# Swap by swap: a nanobody against a YdhG-like protein

The target is a YdhG-like domain-containing protein from Actinomycetes.

Target sequence: MGTVDDYLQGLDAADRAAIARVYEIAREVVPEAEQGLGYGMPALVHRGKPLISVKRTQKHIGVYPFSPEAVSAVADAVGRVPATGLDKGTVRFQPEHPLPADVVRALVTARRSQIEG

Starting nanobody, numbered sequentially along the chain: QVQLVESGGGMVQPGGSLRLSCAASGFTFDSLIESWVRRAPGKGPEWVSYIFVEDDDTDYADSVKGRFTISRDNAKNTLYLQMNSLKPEDTALYYCARMDFVSPLGFKIIWGQGTQVTVSS

Backbone model:
Amino acid sequence: MGTVDDYLQGLDAADRAAIARVYEIAREVVPEAEQGLGYGMPALVHRGKPLISVKRTQKHIGVYPFSPEAVSAVADAVGRVPATGLDKGTVRFQPEHPLPADVVRALVTARRSQIEG
Amino acid sequence: QVQLVESGGGMVQPGGSLRLSCAASGFTFDSLIESWVRRAPGKGPEWVSYIFVEDDDTDYADSVKGRFTISRDNAKNTLYLQMNSLKPEDTALYYCARMDFVSPLGFKIIWGQGTQVTVSS
């Protein structure tokens, strides 16, 4: 059982579904990604580097692509989703307003390109 | 060039407390994650605790949860680890680490040299 799978098992149903969905889309973009750790967090890992981590916080679900460039690439699209936000390294959302699939794909694609260089 | 210097380690009896500090000096970038990692004798690195600078979220390894507290002082550019109710199995070399944004395109992981914590009778 992997780090992401273990993390998901500890979540309530709404958070588990919302977070699992982001990871499922990420695996569609990078099928060879492995479960591992990004700085102690459960994460998908690609070529030995953290690809993406998705985590419930007290206030929101945070998406951490480990790349300010990846976050910038989706800034306009995120701005159109209710109850979402972004910081330099984070996209924030609520389970009741999930990120569109194409936004998640763009985020992961940008980070994958950065890793593959 | 950023340098991280840990301090506050030492020898303490079981049940005791220590407060570790990690001072950052030199030119610094915005940080995403600041963390404490320990390496016990004969073992690989274990992520003990981390803090997300942008949303103040923290987390801890199960083995230290409830006993250790991570915190930051932005004015001093210093990361702390308050360690209470110390056990012999907490004996390790403790490192701080930062994931700093060095440009919109990337990040850099910066490690300190470590401070020794020894918990024994």

All structures and binding effects here are model predictions, so experiments might show something different.

## 1. Y50V and S103R

The binder's Y50, in CDR2, rests against target G40, M41 and K55, while its S103, in CDR3, has no lasting contact. Could Y50V with S103R boost affinity?

No, the pair is predicted to reduce binding, so the start remains the working design. The variant cannot be placed reliably on the target. Valine may be too short to replace the tyrosine ring, but this step cannot separate the two swaps.

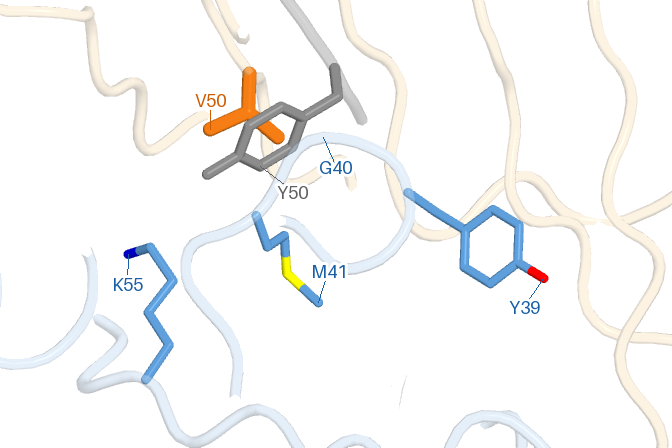
Y50V, with the old side chain in gray, the new one in orange, and target Y39, G40, M41 and K55 in blue. In every panel, a dashed line is a polar contact in that particular model; the text counts only contacts that most of the models share.

## 2. S103N

After S103N alone, which replaces that unengaged serine, does the binder hold the target more or less tightly?

Apparently neither: predicted binding looks unchanged, and serine stays. Asparagine finds no steady partner either, which probably explains the result. Elsewhere, binder D55 gains a hydrogen bond to target H60, without evident benefit.

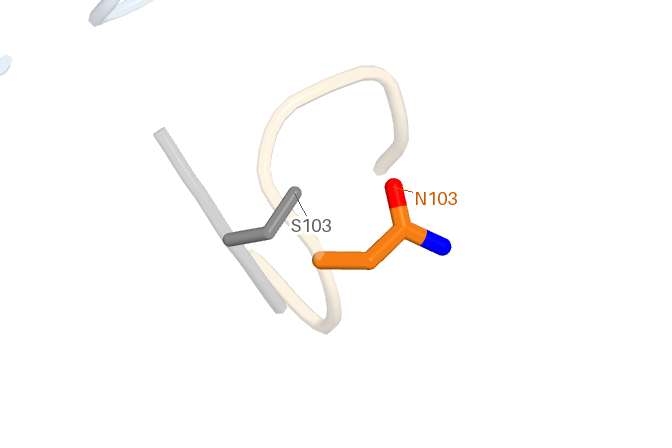
S103N, with no target residue near enough to draw.

## 3. D55W

The binder's D55, in CDR2, only grazes target T57 and H60. Would the D55W variant bind less well than the working design?

Yes, it is expected to bind less well, and it is dropped. No dependable bound structure emerges. A bulky indole may be a poor substitute for a small acid beside these polar residues.

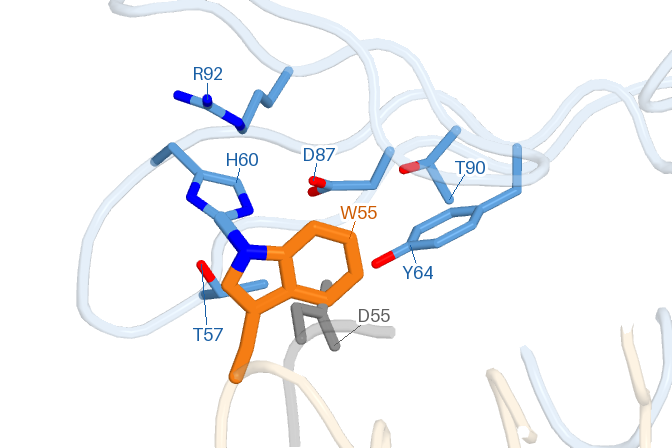
D55W among target T57, H60, Y64, D87, T90 and R92.

## 4. D57A

The binder's D57, also in CDR2, forms a salt bridge with target K55 and leans on T57. Would D57A tighten or loosen the grip?

Neither, by prediction, so aspartate stays. Alanine touches target K55 and T57, while binder E54 and D55 gain hydrogen bonds to the target's T90 backbone and H60, respectively. The lost salt bridge may be worth little, or these bonds may offset it.

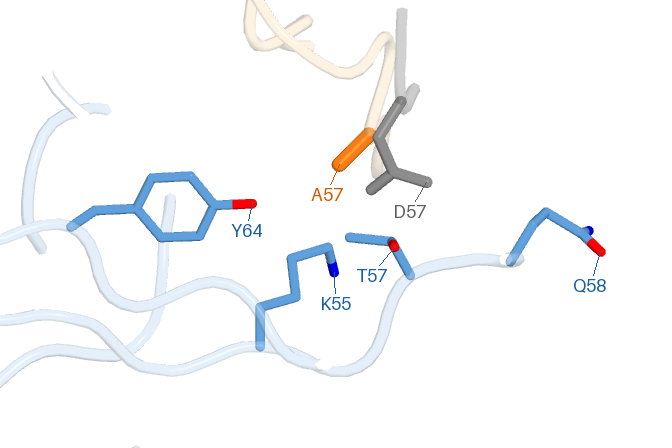
D57A beside target K55, T57, Q58 and Y64.

## 5. D57P and S103R

Binder D57 still pairs with target K55, and binder S103 remains free. Should D57P with S103R be considered a gain-of-binding variant?

No, it loses binding in the model and is set aside. Its position on the target is uncertain. Since alanine is tolerated at 57, lost charge seems an unlikely cause. Proline may strain CDR2, or the fault may lie with the arginine, also present in step 1.

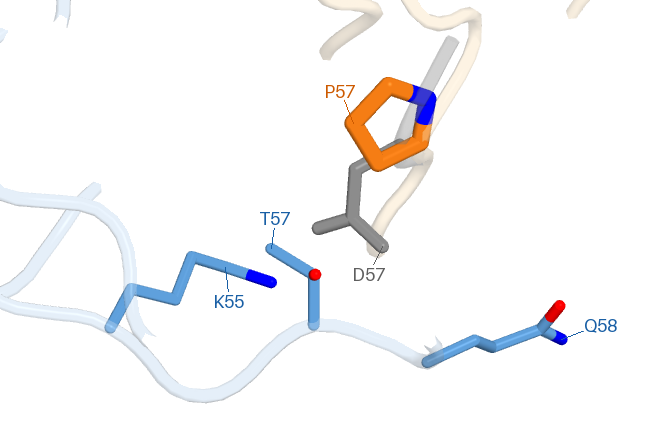
D57P, laid onto the earlier design's pose, near target K55, T57 and Q58.

## 6. D57F and F101M

The binder's F101, in CDR3, nestles against target P68, K88 and G89, while its D57 meets target K55 and T57. Do D57F and F101M together weaken or strengthen the grip?

They are predicted to weaken it, and neither is kept. With no trustworthy arrangement to inspect, crowding at 57 and loss of the flat ring at 101 both remain possible causes.

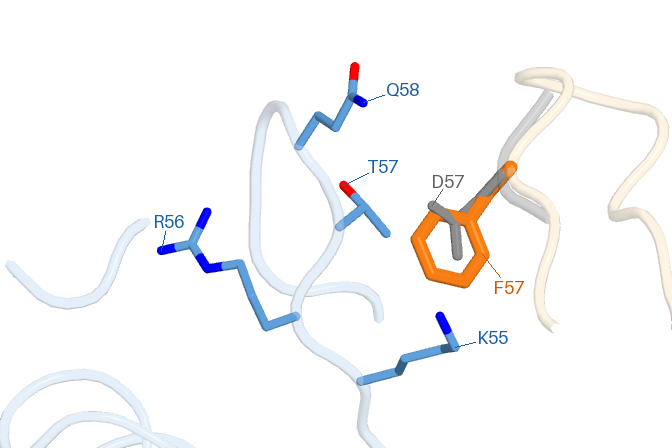
D57F, overlaid on the earlier design's pose, with target K55, R56, T57 and Q58.

## 7. P104V

The binder's P104, in CDR3, just brushes target P68 and E69. Could P104V boost affinity?

No, computed binding stays about level, and proline remains. Valine, whose backbone has the amide hydrogen that proline lacks, makes a main-chain hydrogen bond with the backbone of target E69. Binder D55 also bonds to target H60, and binder D59 meets target K55. These additions apparently bring little net benefit.

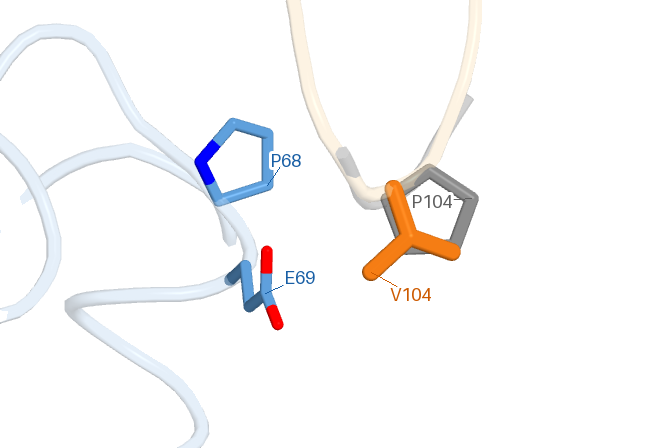
P104V next to target P68 and E69.

## 8. P104I

After P104I, at the same lightly touching proline, does the binder hold on more or less tightly?

Neither, the model suggests, so the working design stands. Isoleucine makes the same backbone bond and also lies against target E69, while binder F101 loses touch with target G89. The gain and loss may cancel.

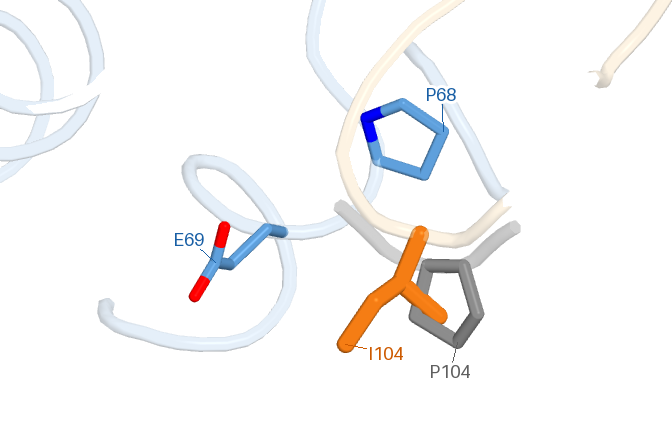
P104I next to target P68 and E69.

## 9. E54L

The binder's E54, in CDR2, hydrogen-bonds to target T90 but sits against target D87, another negative charge. Would the E54L variant bind less well than the working design?

Yes, predicted binding falls, so glutamate stays. The variant settles into no convincing complex. Leucine removes the like charge, but its side chain cannot hydrogen-bond, and that ability may matter more at this polar spot.

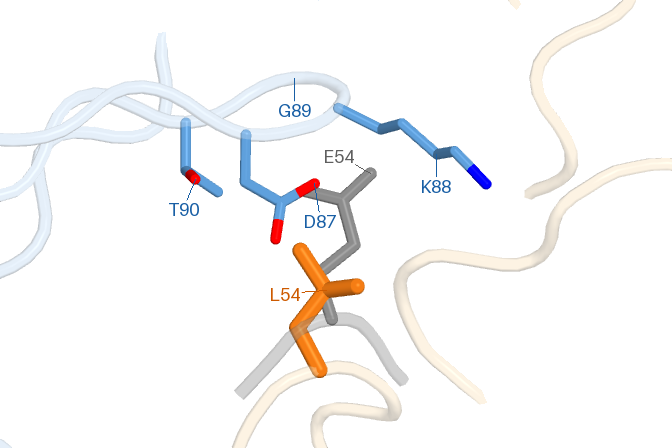
E54L facing target D87, K88, G89 and T90.

## 10. F52L and F107S

The binder's F52, in CDR2, presses on target M41, K55 and Y64, and its F107, in CDR3, on target Y39 and F66. Should F52L with F107S count as a gain-of-binding variant?

Yes, the predicted gain is large, and this becomes the working design. Leucine keeps contact with target M41 and Y64, while serine only skims F66 and P68. Binder D55 now rests on target T57, hydrogen-bonds to H60 and forms a salt bridge with R92. Shedding bulk may let CDR2 seat more closely, though neither swap can be credited alone.

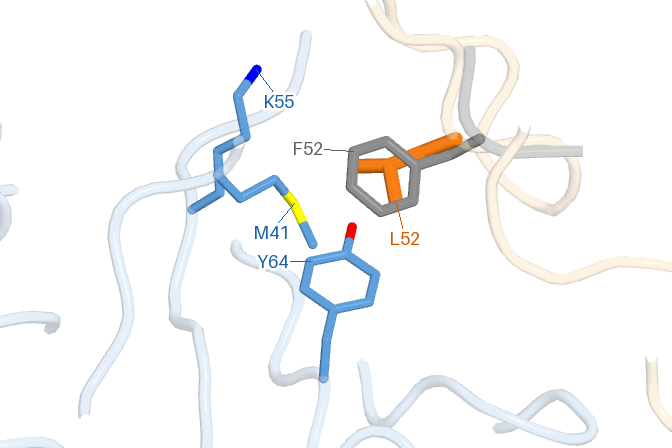
F52L against target M41, K55 and Y64.

## 11. G106R

The binder's G106, in CDR3, makes only glancing contact with target P68. Does G106R weaken or strengthen the grip?

It strengthens the modelled grip and is carried forward. Arginine also scarcely reaches P68, so the contacts do not explain the gain. Replacing glycine may steady the loop, or the positive charge may help from a distance.

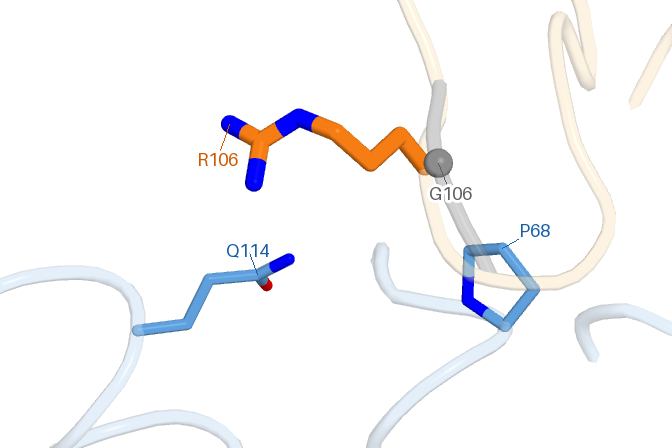
G106R near target P68 and Q114.

## 12. S103N

In the current working design, binder S103 lightly touches target P68. Would S103N tighten or loosen the grip in this setting?

It is predicted to loosen it, so serine stays. Asparagine touches P68 just as faintly, and binder Y50 loses a hydrogen bond to target K55. This swap is neutral in step 2, so its effect seems to depend on the surrounding sequence.

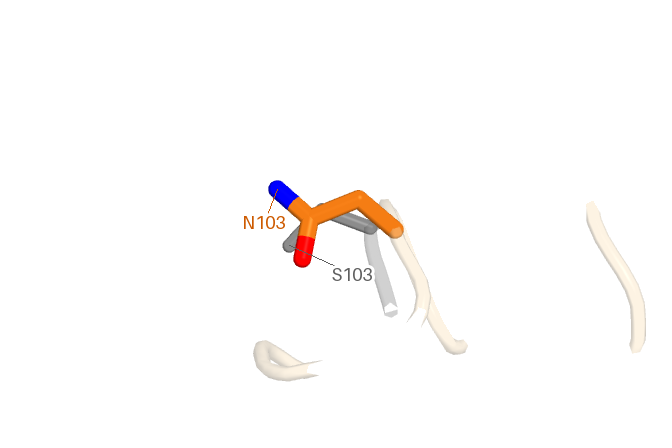
S103N, with no target residue within drawing range.

## 13. I33W and R106Y

The binder's I33, in CDR1, lies against target Y39 and M41, while its R106 grazes target P68. Could I33W with R106Y boost affinity?

No, computed binding drops sharply, and both swaps are discarded. Tryptophan contacts target Y39 and bonds to its backbone but leaves M41; the new tyrosine hardly touches P68. Binder S35 loses its hydrogen bond to the target's Y39 backbone, and binder E54 loses those to the K88 and G89 backbone. The indole may wedge the interface out of position, though losing arginine could also contribute.

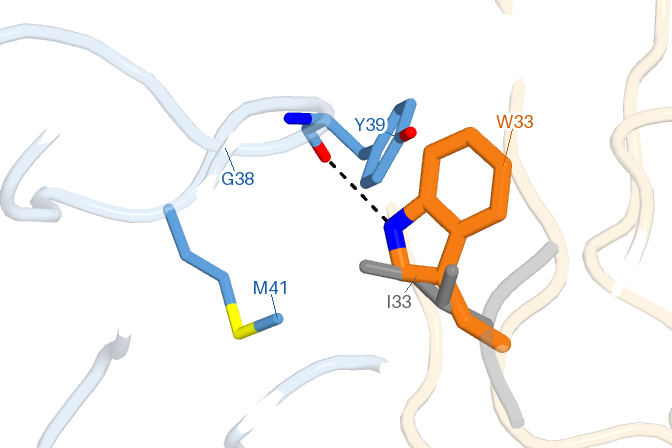
I33W beside target G38, Y39 and M41.

## 14. D55E

Binder D55 now rests on target T57 and H60, hydrogen-bonds to H60 and Y64, and pairs with the charge of R92. After D55E, does the binder hold on more or less tightly?

More tightly, by prediction, and glutamate joins the working design. It keeps the T57 contact and the hydrogen bonds but gives up the salt bridge and the packing against H60. Binder L32 gains contact with target Y64, and binder S107 with target P68. Binder E54 stops pressing on target D87 and loses its bonds to the K88 and G89 backbone. The longer acid may hold its partners while letting nearby loops settle more comfortably.

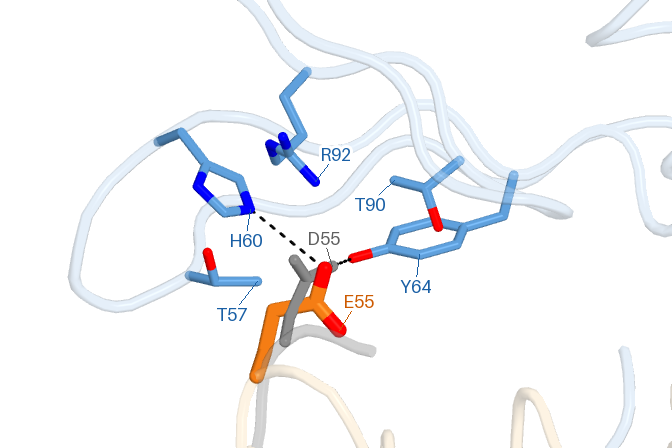
D55E among target T57, H60, Y64, T90 and R92.

## 15. P104I

Binder P104 now only skims target P68. Would the P104I variant bind less well than the working design?

Yes, less well in the model, so proline stays. Isoleucine likewise skims P68, without the bond to target E69 seen in step 8. The contacts offer no clear cause, but the altered loop may depend more on proline's rigidity.

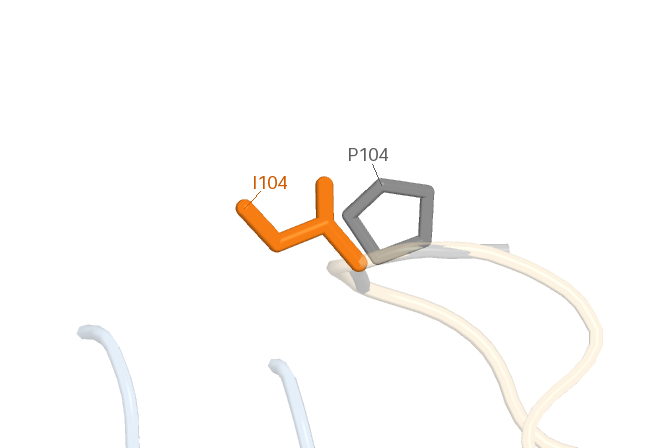
P104I, with no target residue close enough to show.

## 16. R106W

Binder R106 sits just within reach of target P68. Would R106W tighten or loosen the grip?

It is expected to loosen it, and arginine is retained. Tryptophan lies against target Q114, to which the backbone of binder L105 now hydrogen-bonds. Binder S107 trades its contact with target P68 for a bond to the F66 backbone. These new contacts apparently fail to repay the loss of arginine or a shift in the loop.

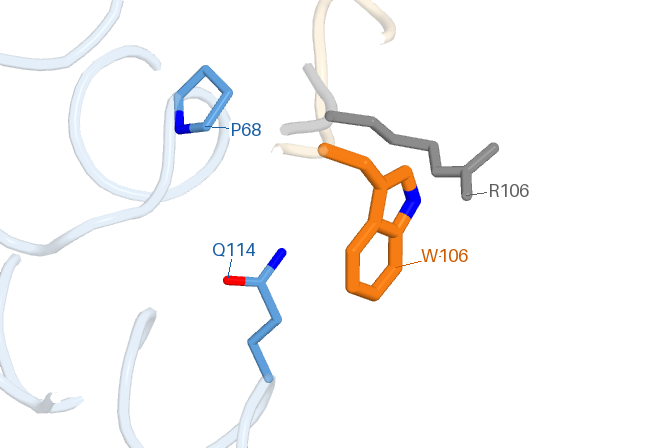
R106W near target P68 and Q114.

## 17. E55Y

Binder E55 touches target T57 and hydrogen-bonds to H60 and Y64. Should E55Y be considered a gain-of-binding variant?

No, it shows a large predicted loss, and glutamate stays. Tyrosine lies against target H60 and R92 and bonds to D87, but the hydrogen bonds to H60 and Y64 disappear. Together with step 3, this suggests that the site prefers a carboxylate to an aromatic ring.

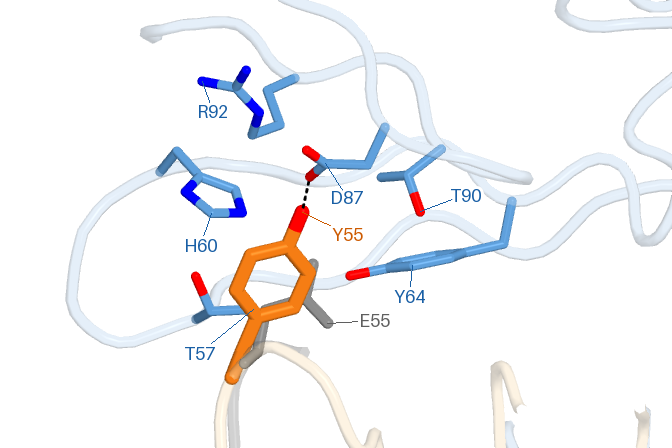
E55Y among target T57, H60, Y64, D87, T90 and R92.

## 18. F101W

Binder F101 fits against target P68, K88 and G89. Does F101W weaken or strengthen the grip?

It greatly weakens the computed grip and is not kept. Tryptophan touches the same residues, but binder L105 loses its backbone bond with target E69, and binder S107 comes away from target P68. The larger ring probably displaces the neighboring stretch of CDR3.

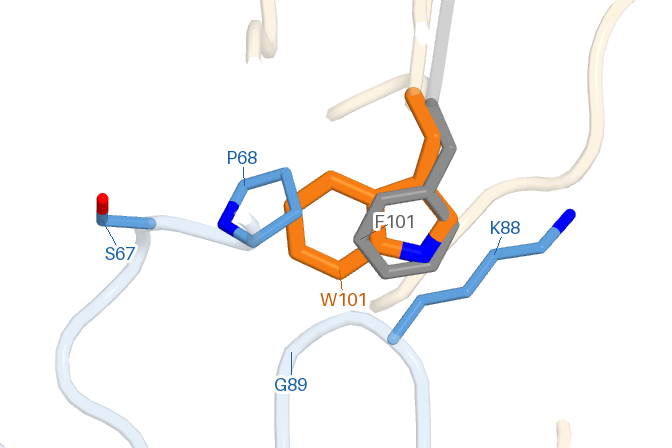
F101W against target S67, P68, K88 and G89.

## The resulting design

The best design overall comes from step 14. It carries F52L, D55E, G106R and F107S, and is predicted to bind far better than the start.

Final sequence: QVQLVESGGGMVQPGGSLRLSCAASGFTFDSLIESWVRRAPGKGPEWVSYILVEEDDTDYADSVKGRFTISRDNAKNTLYLQMNSLKPEDTALYYCARMDFVSPLRSKIIWGQGTQVTVSS

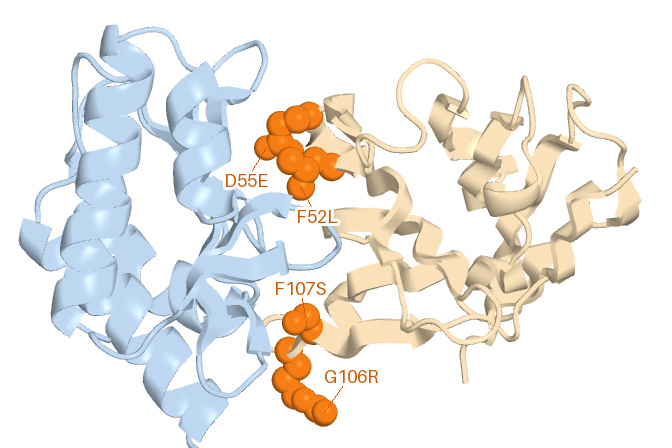
The whole final complex, with the target pale blue, the binder pale orange and side chains that differ from the start as orange spheres.

## What does this target want from a binder?

The predictions favor hydrophobic cover over target Y39, G40 and M41, supplied by binder I33, W47, Y50, L52, M99 and I109, with binder S35 bonding to the Y39 backbone. They favor leucine at 52 together with serine at 107 over phenylalanine at both.

At binder position 55 they favor an acid, preferably glutamate, that hydrogen-bonds to target H60 and Y64. Glutamate also fares better than leucine at 54. Binder D30 and D57 form salt bridges with target K88 and K55, respectively, although the latter looks dispensable in the starting design.

In CDR3 they favor phenylalanine at 101, against target P68, K88 and G89, and arginine at 106. Serine at 103 and proline at 104 are preferred in the improved designs, despite touching little.

The main thing to avoid is added aromatic bulk: every variant introducing a new or larger aromatic ring, alone or with another swap, is predicted to bind less well, even when it makes new contacts.